# A nanobody against a Parabacteroides cupin domain

## The target and its site

The target was a cupin domain-containing protein from Parabacteroides; the sequence used may be one domain of it. Cupins are built around a small barrel of β-strands.

Target sequence: MKEKQGLSKVEIKRVVIPQSGKAEYHLHPCSVVGHVVSGTLSFHVEGEKAQLLTGGEVFYEPKNKPILHFDNASDSEFLVFIAYYLIEECEDLIVLLPEK

The binder was a nanobody, a single antibody domain that makes contact mainly through its loops, CDR1 to CDR3. Numbers run sequentially along each chain and follow no antibody scheme.

Starting binder: QVQLVESGGRLVQTGGSLRLSCAASGDISIIEQMGWFRQAPGKEREFVAAILLGFAITYYADSVAGRFTISRDNAKNTVALQMNSLKPEDTAIYYCAAGLEADYVAEYDYWGQGTQVTVSS

Structure prediction before any mutation:
């Protein structure tokens, strides 16, 4: 983020998902940042390079940018991550997008 | 407090399809995930599917993967379970549940009354 905005709050979530966990096509009206605690995250912001992230690595879901993949990439491990919702004036934290 | 109401359970034939719905009411802002569990007579209740509301992440038990789809309705905090290619072993009471943590291994905090699904051969 290149410019500081007035946040109303930060919501912090620790998330644990199993091997089958996959996100639907979505966006966040407010930015989300976070990091992987353990496991492997398949992470893809539309228009950017896809990434595989492991423990200690960070992710950034820019506000209003579609997310193509946010999936557990492992067949054998849980994915554990911490996400920080940077809430400004958005009412919804997530918006599901129709298929292309 | 959160209240959960399931609907849609009925008798269907093997190979058929059925859609269950669960409506959440009350203090819905505290719910982190919603899921479906089922219990057949004489068996322990088992996990079927869940959705993390803040991430739109879904996951499924192996026994239903590829046949069942969990989805949410943004307008009403309603979660649905679309069940396709039904088998007699899918016969059970299906329960909607809501959890206050976004954690697959955490216990769910609120439960519905259940809706009966019966799959005939």
């Amino acid at each position: 983020m290149k410019e500081k905005q007035g946040l109303s709050k930060v919501e912090i979530k620790r998330v644990v998902i199993p091997q089958s966990g996959k996100a639907e096509y979505h966006l966040h009206p407010c930015s989300v940042v976070g990091h992987v605690v353990s496991g492997t995250l398949s992470f893809h912001v539309e228009g950017e390079k896809a990434q595989l992230l492991t423990g200690g690595e960070v992710f950034y879901e820019p506000k209003n940018k579609p997310i193509l993949h946010f999936d557990n990439a492992s067949d054998s491990e849980f994915l554990v991550f911490i996400a920080y919702y940077l809430i400004e004036e958005c009412e919804d934290l997530i918006v599901l997008l129709p298929e292309k | 407090q959160v209240q959960l109401v399931e609907s849609g359970g009925r008798l269907v034939q093997t190979g058929g399809s059925l859609r269950l719905s669960c409506a959440a009411s009350g203090d819905i802002s505290i719910i982190e995930q919603m899921g479906w569990f089922r219990q057949a007579p004489g068996k322990e209740r088992e996990f079927v599917a869940a959705i993390l509301l803040g991430f739109a992440i879904t996951y499924y038990a192996d026994s239903v993967a590829g046949r069942f789809t969990i989805s949410r309705d943004n307008a009403k905090n309603t979660v649905a379970l679309q069940m396709n290619s039904l088998k007699p072993e899918d016969t059970a009471i299906y329960y909607c549940a809501a959890g206050l943590e976004a954690d697959y291994v955490a216990e769910y905090d609120y439960w519905g009354q259940g809706t009966q699904v019966t799959v005939s051969s």

The site combined the target's K13 to I17 strand, strand residues F70, F81, A83 and Y85, and loops around P18 to H28, F78 and I94 to L96. It offered greasy surface, strand backbone open to hydrogen bonding, and charges at K13, R14 and E24. Every structure and every binding outcome here was computed, not measured, so each effect is a prediction.

In the starting model, the binder's CDR2 laid F55 and I57 against the target's greasy strands, while its CDR3 ran beside V15 and V16. Each variant below was compared with the incumbent, the leading design at that point.

## CDR3 and the CDR2 edge

V105->I, in CDR3, left predicted affinity essentially unchanged, and the incumbent stayed. V105 had touched the target's F78, and I105 did the same. The mutation added only a little greasy bulk, which probably explains the flat result. A contact between the binder's framework R72 and the target's L96 disappeared, at no visible cost.

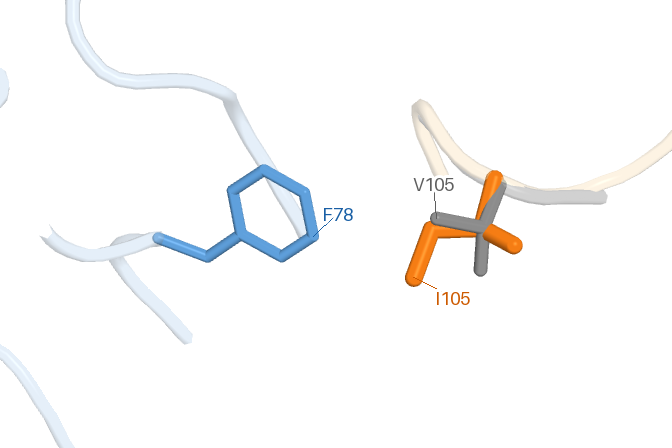
V105->I beside the target's F78, with the old side chain in gray, the new one in orange and the target's residues in blue. In every panel, a dashed line is a polar contact in that particular model; the text counts only contacts that most of the models share.

A56->E, in CDR2, was predicted to impair binding severely, and was dropped. A56 paired backbone to backbone with the target's E24. E56 kept that pairing and also touched E24, I94 and L96, so extra contact did not help. A larger, charged side chain beside an acidic residue and greasy neighbors was probably a poor match. The backbone hydrogen bond from the binder's Y60 to S20 was also lost.

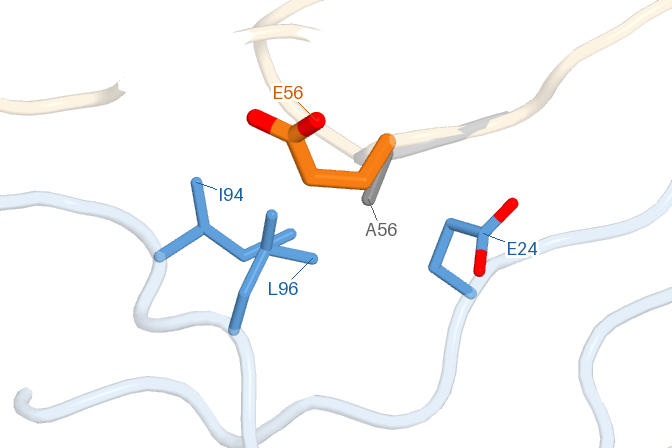
A56->E beside the target's E24, I94 and L96.

A102->T, in CDR3, was predicted to improve binding and became the new incumbent. A102 had touched the target's V15 and paired backbone to backbone with V16. T102 kept both contacts, and its side chain added a hydrogen bond to the backbone of R14. That bond is the likeliest reason for the gain, which came even though L52 lost its contact with I17.

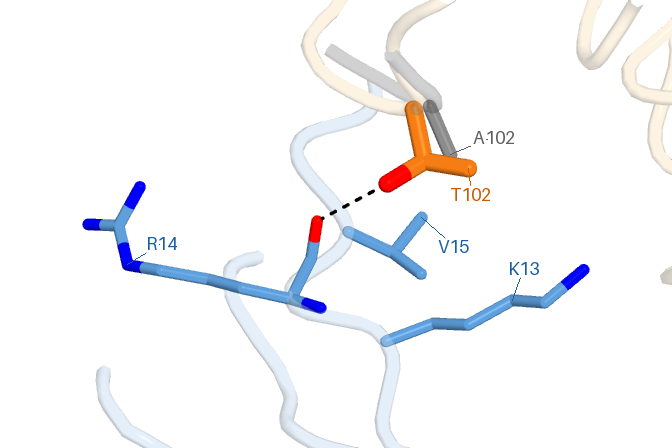
A102->T beside the target's K13, R14 and V15.

A56->N, now tried alongside T102, ranked far lower, and the incumbent stood. This time the backbone pairing with the target's E24 was lost, N56 rested on L96, and the binder's F55 lost its contact with K13. Asparagine carries no charge, so repulsion from E24 cannot be the whole problem at this position. Size and polarity are the likelier common faults.

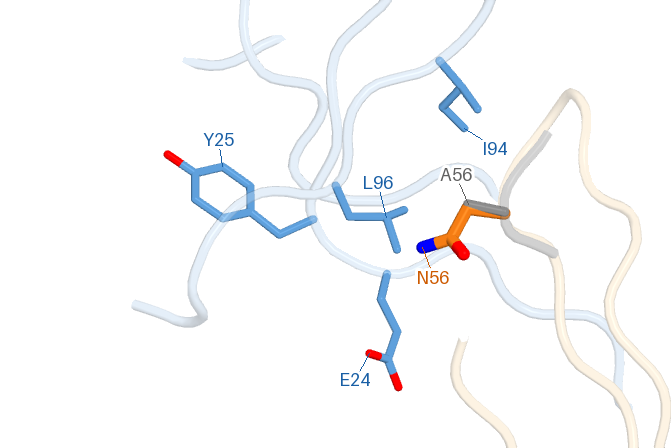
A56->N beside the target's E24, Y25, I94 and L96.

## Tyrosine 104 beside P18 and F78

Y104->W, in CDR3, came out behind in the prediction and was not kept. Y104 lay against the target's P18 and F78 and paired backbone to backbone with V16. W104 kept all of this, and the binder's N74 gained a contact with V95. Only Y60's backbone hydrogen bond to S20 was lost. The contacts do not clearly explain the drop, though the bulkier ring may have fitted less well.

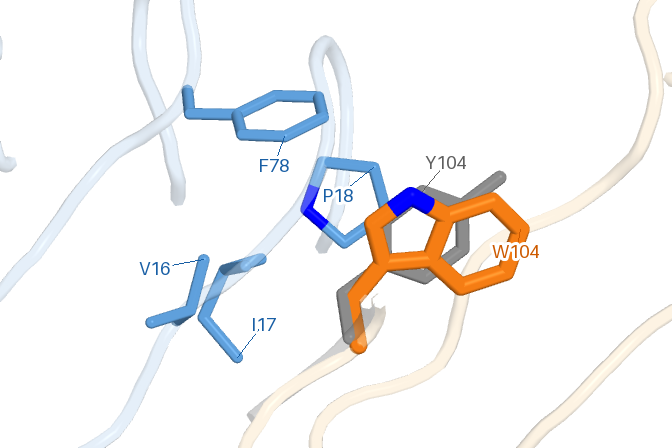
Y104->W beside the target's V16, I17, P18 and F78.

Y104->I was predicted to weaken binding sharply, so Y104 stayed. I104 kept the backbone pairing with the target's V16 and the contact with P18, but no longer reached F78. Losing the aromatic ring probably cost useful surface there. Nearby, Y59 lost its contact with S20, and Y60 lost its hydrogen bond to the same residue.

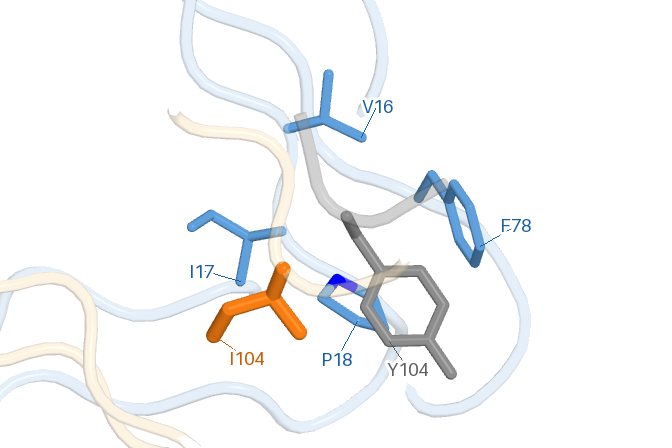
Y104->I beside the target's V16, I17, P18 and F78.

## The greasy face of CDR2

F55->G ranked far below the incumbent and was rejected. F55 had covered the target's K13, V15, F81, A83 and Y85, one of the broadest contacts in the interface. The model could not place the variant reliably, so its new contacts cannot be read. Glycine has no side chain to cover that surface, which is probably the main loss.

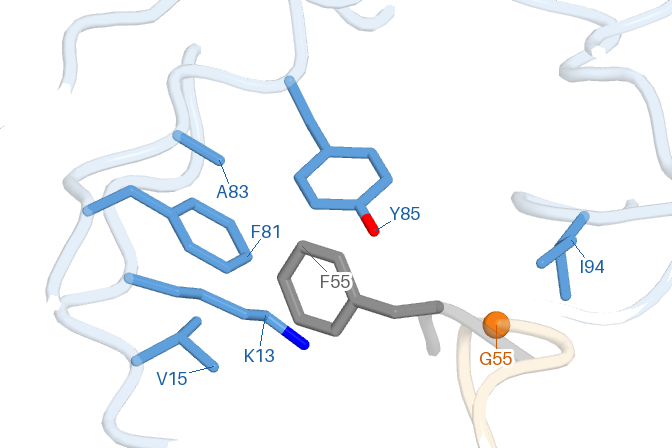
F55->G, laid onto the earlier design's pose, beside the target's K13, V15, F81, A83, Y85 and I94.

I57->F was predicted to impair binding badly, and I57 was retained. The isoleucine sat among the target's I17, G21, K22, A23, F70 and F81, and F57 touched every one of them. The contact list at this position therefore hides the problem; the larger ring may simply have been too big. Y59 and Y60 both lost their contacts with S20.

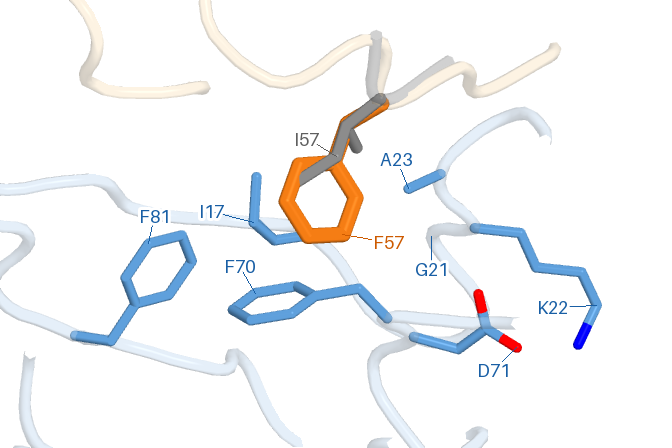
I57->F beside the target's I17, G21, K22, A23, F70, D71 and F81.

Y59->D also brought a large fall in predicted affinity, and the incumbent held. Y59 had rested on the target's P18 and S20. The variant could not be placed with confidence, so no replacement contacts can be described. Exchanging a broad aromatic ring for a short, charged side chain probably removed the surface that had covered P18.

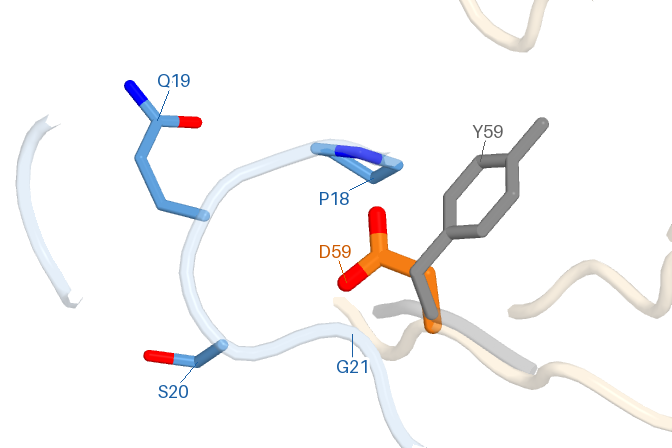
Y59->D beside the target's P18, Q19, S20 and G21.

F55->L was predicted to weaken binding, a plain loss but a smaller one than glycine's at the same position. L55 still touched the target's V15, F81 and Y85 but gave up K13 and A83, and Y59 lost S20. Leucine is greasy but smaller than phenylalanine and has no ring, so it probably covered less of the patch. F55 remained.

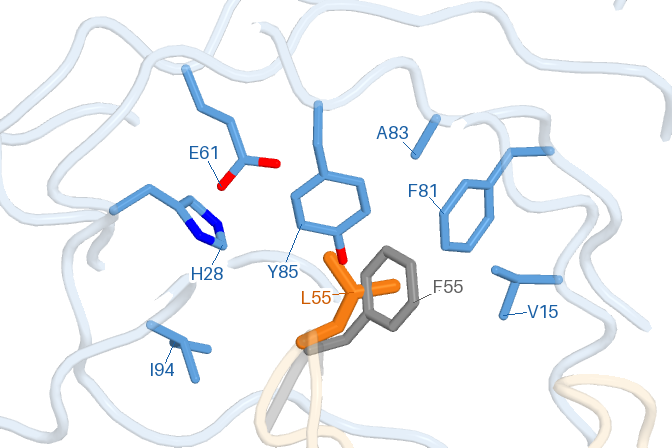
F55->L beside the target's V15, H28, E61, F81, A83, Y85 and I94.

I57->L ranked lower, and was not carried forward. L57 kept the target's I17, K22, A23 and F81 but lost G21 and F70, while L52 picked up V15. Leucine matches isoleucine in size and greasiness, so the difference probably lies in the shape of the side chain.

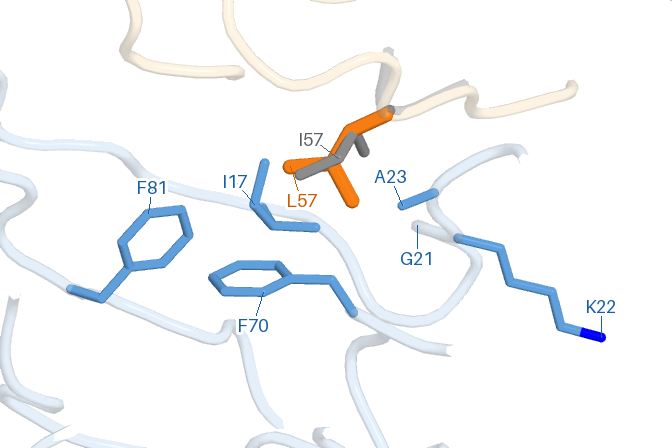
I57->L beside the target's I17, G21, K22, A23, F70 and F81.

I51->G made no real difference to predicted affinity, and the incumbent was unchanged. I51 had only grazed the target's E24, and G51 made no lasting contact at all. With so little touching the target, there was probably little to lose. Y59 gained a contact with G21.

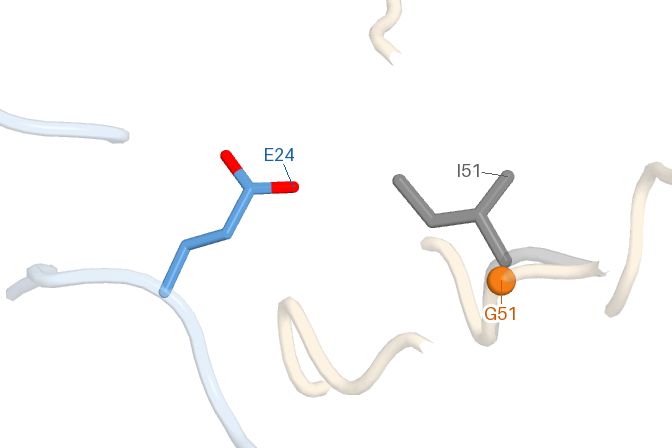
I51->G beside the target's E24.

I57->V came out level with the incumbent, which was kept. V57 held the target's I17, G21, K22 and A23 but let go of F70 and F81. Elsewhere, R72 touched L96 and D103 formed a salt bridge with R14, which may have offset the loss. Valine is smaller than isoleucine but shares its branching next to the backbone, a feature leucine and phenylalanine lack.

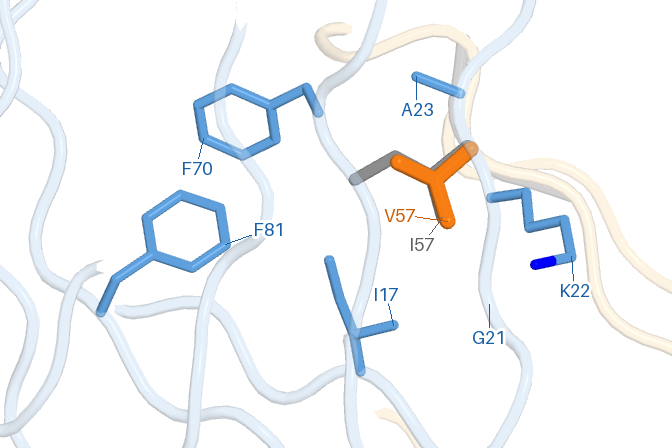
I57->V beside the target's I17, G21, K22, A23, F70 and F81.

## Both loops across the K13 to I17 strand

T102->F was predicted to weaken binding severely, and T102 stayed. F102 touched the target's K13 and V15 and kept the backbone pairing with V16, but lost the side-chain hydrogen bond to R14's backbone. F55 let go of K13 and V15 and moved onto F70, while I57 lost F81. The bulky ring probably crowded its neighbors in CDR2.

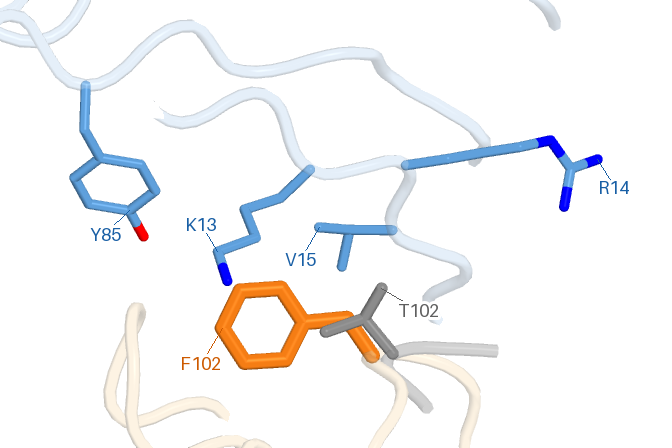
T102->F beside the target's K13, R14, V15 and Y85.

I57->Q ranked far lower and was rejected. Q57 kept the target's I17, K22 and A23, and its side chain gained hydrogen bonds to the backbone of K22 and F70. It lost G21 and F81, and contacts made by Y59, Y60 and V105 went too. A polar side chain was probably a poor fit for this greasy setting, even with new hydrogen bonds.

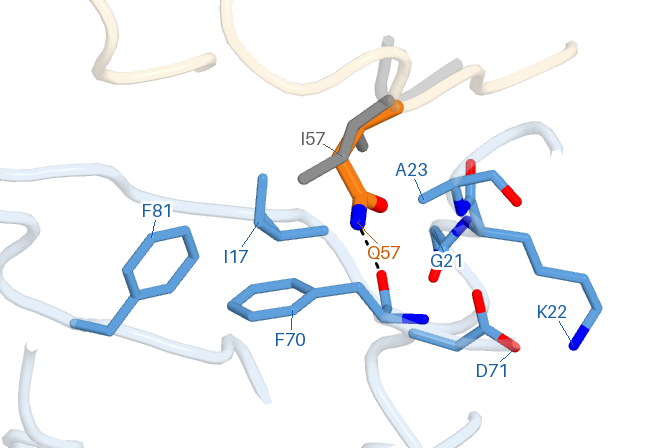
I57->Q beside the target's I17, G21, K22, A23, F70, D71 and F81.

V105->P was predicted to strengthen binding and became the incumbent, joining T102. P105 no longer touched the target's F78, D103 lost V16, and Y104 lost its backbone pairing with V16. In return, L52 regained I17, R72 regained L96 and N74 reached V95. The contacts do not settle why the variant gained. Proline stiffens a backbone, which may have steadied the loop, but the model does not show that.

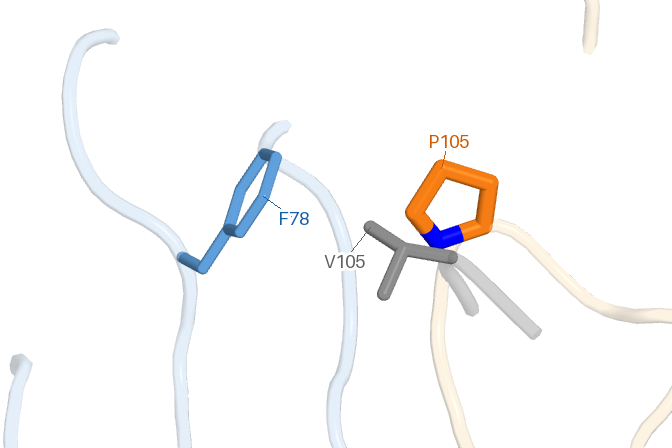
V105->P beside the target's F78.

L52->I, in CDR2, came out behind in the prediction, so L52 was kept. L52 had rested firmly on the target's I17, whereas I52 only grazed V15, V16 and I17. The two side chains are equal in size and greasiness, so the different branching probably accounts for the weaker contact.

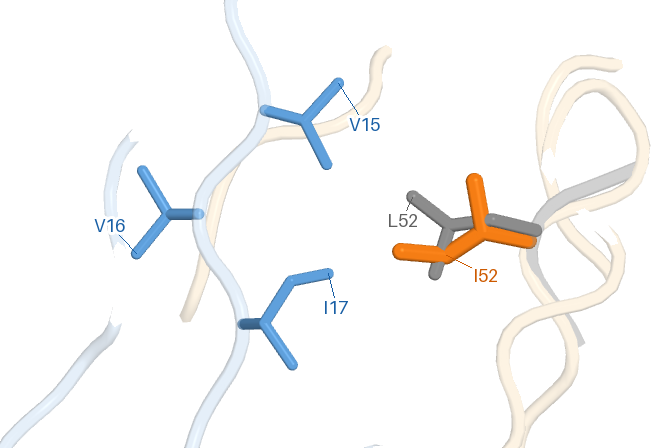
L52->I beside the target's V15, V16 and I17.

The leading design therefore carried two mutations, A102->T/V105->P, and ranked far above the starting binder in the prediction. Its modelled interface was confident. Whether it binds in reality is unknown.

Final binder: QVQLVESGGRLVQTGGSLRLSCAASGDISIIEQMGWFRQAPGKEREFVAAILLGFAITYYADSVAGRFTISRDNAKNTVALQMNSLKPEDTAIYYCAAGLETDYPAEYDYWGQGTQVTVSS

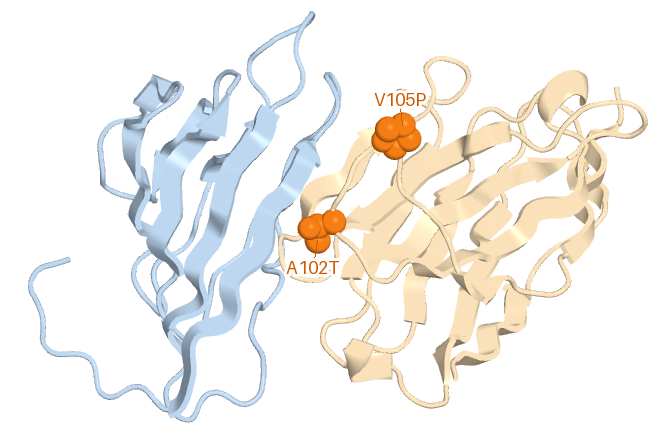
The whole final complex, with the target in pale blue, the binder in pale orange and the side chains that differ from the start as orange spheres.

## What this target wants from a binder

The predictions favor a greasy, well-fitted CDR2. At 55 they favor a large aromatic side chain over leucine or glycine, to cover the patch from the target's K13 and V15 to Y85. At 57 they favor isoleucine or valine, both branched next to the backbone; leucine, phenylalanine and glutamine all ranked lower. At 52, leucine was preferred to isoleucine for reaching I17. At 59, tyrosine suited P18 and S20 where aspartate did not. Position 56 favored small alanine over glutamate or asparagine, while position 51 tolerated glycine.

In CDR3, the predictions favor threonine at 102: small, and able to reach the target's R14 backbone. Phenylalanine there was costly. Tyrosine at 104 outranked both tryptophan and isoleucine beside P18 and F78. At 105, valine and isoleucine were equivalent and proline ranked higher, so touching F78 from that position seems unnecessary.

What to avoid is bulk at 56 or 102, polarity at 56 or 57, and lost aromatic surface at 55, 59 or 104. More contacts did not reliably mean a better prediction. Other contacts, such as the salt bridge from the binder's E32 to K13 and the backbone pairing of T58 with K22, were never tested by mutation, so their importance remains open.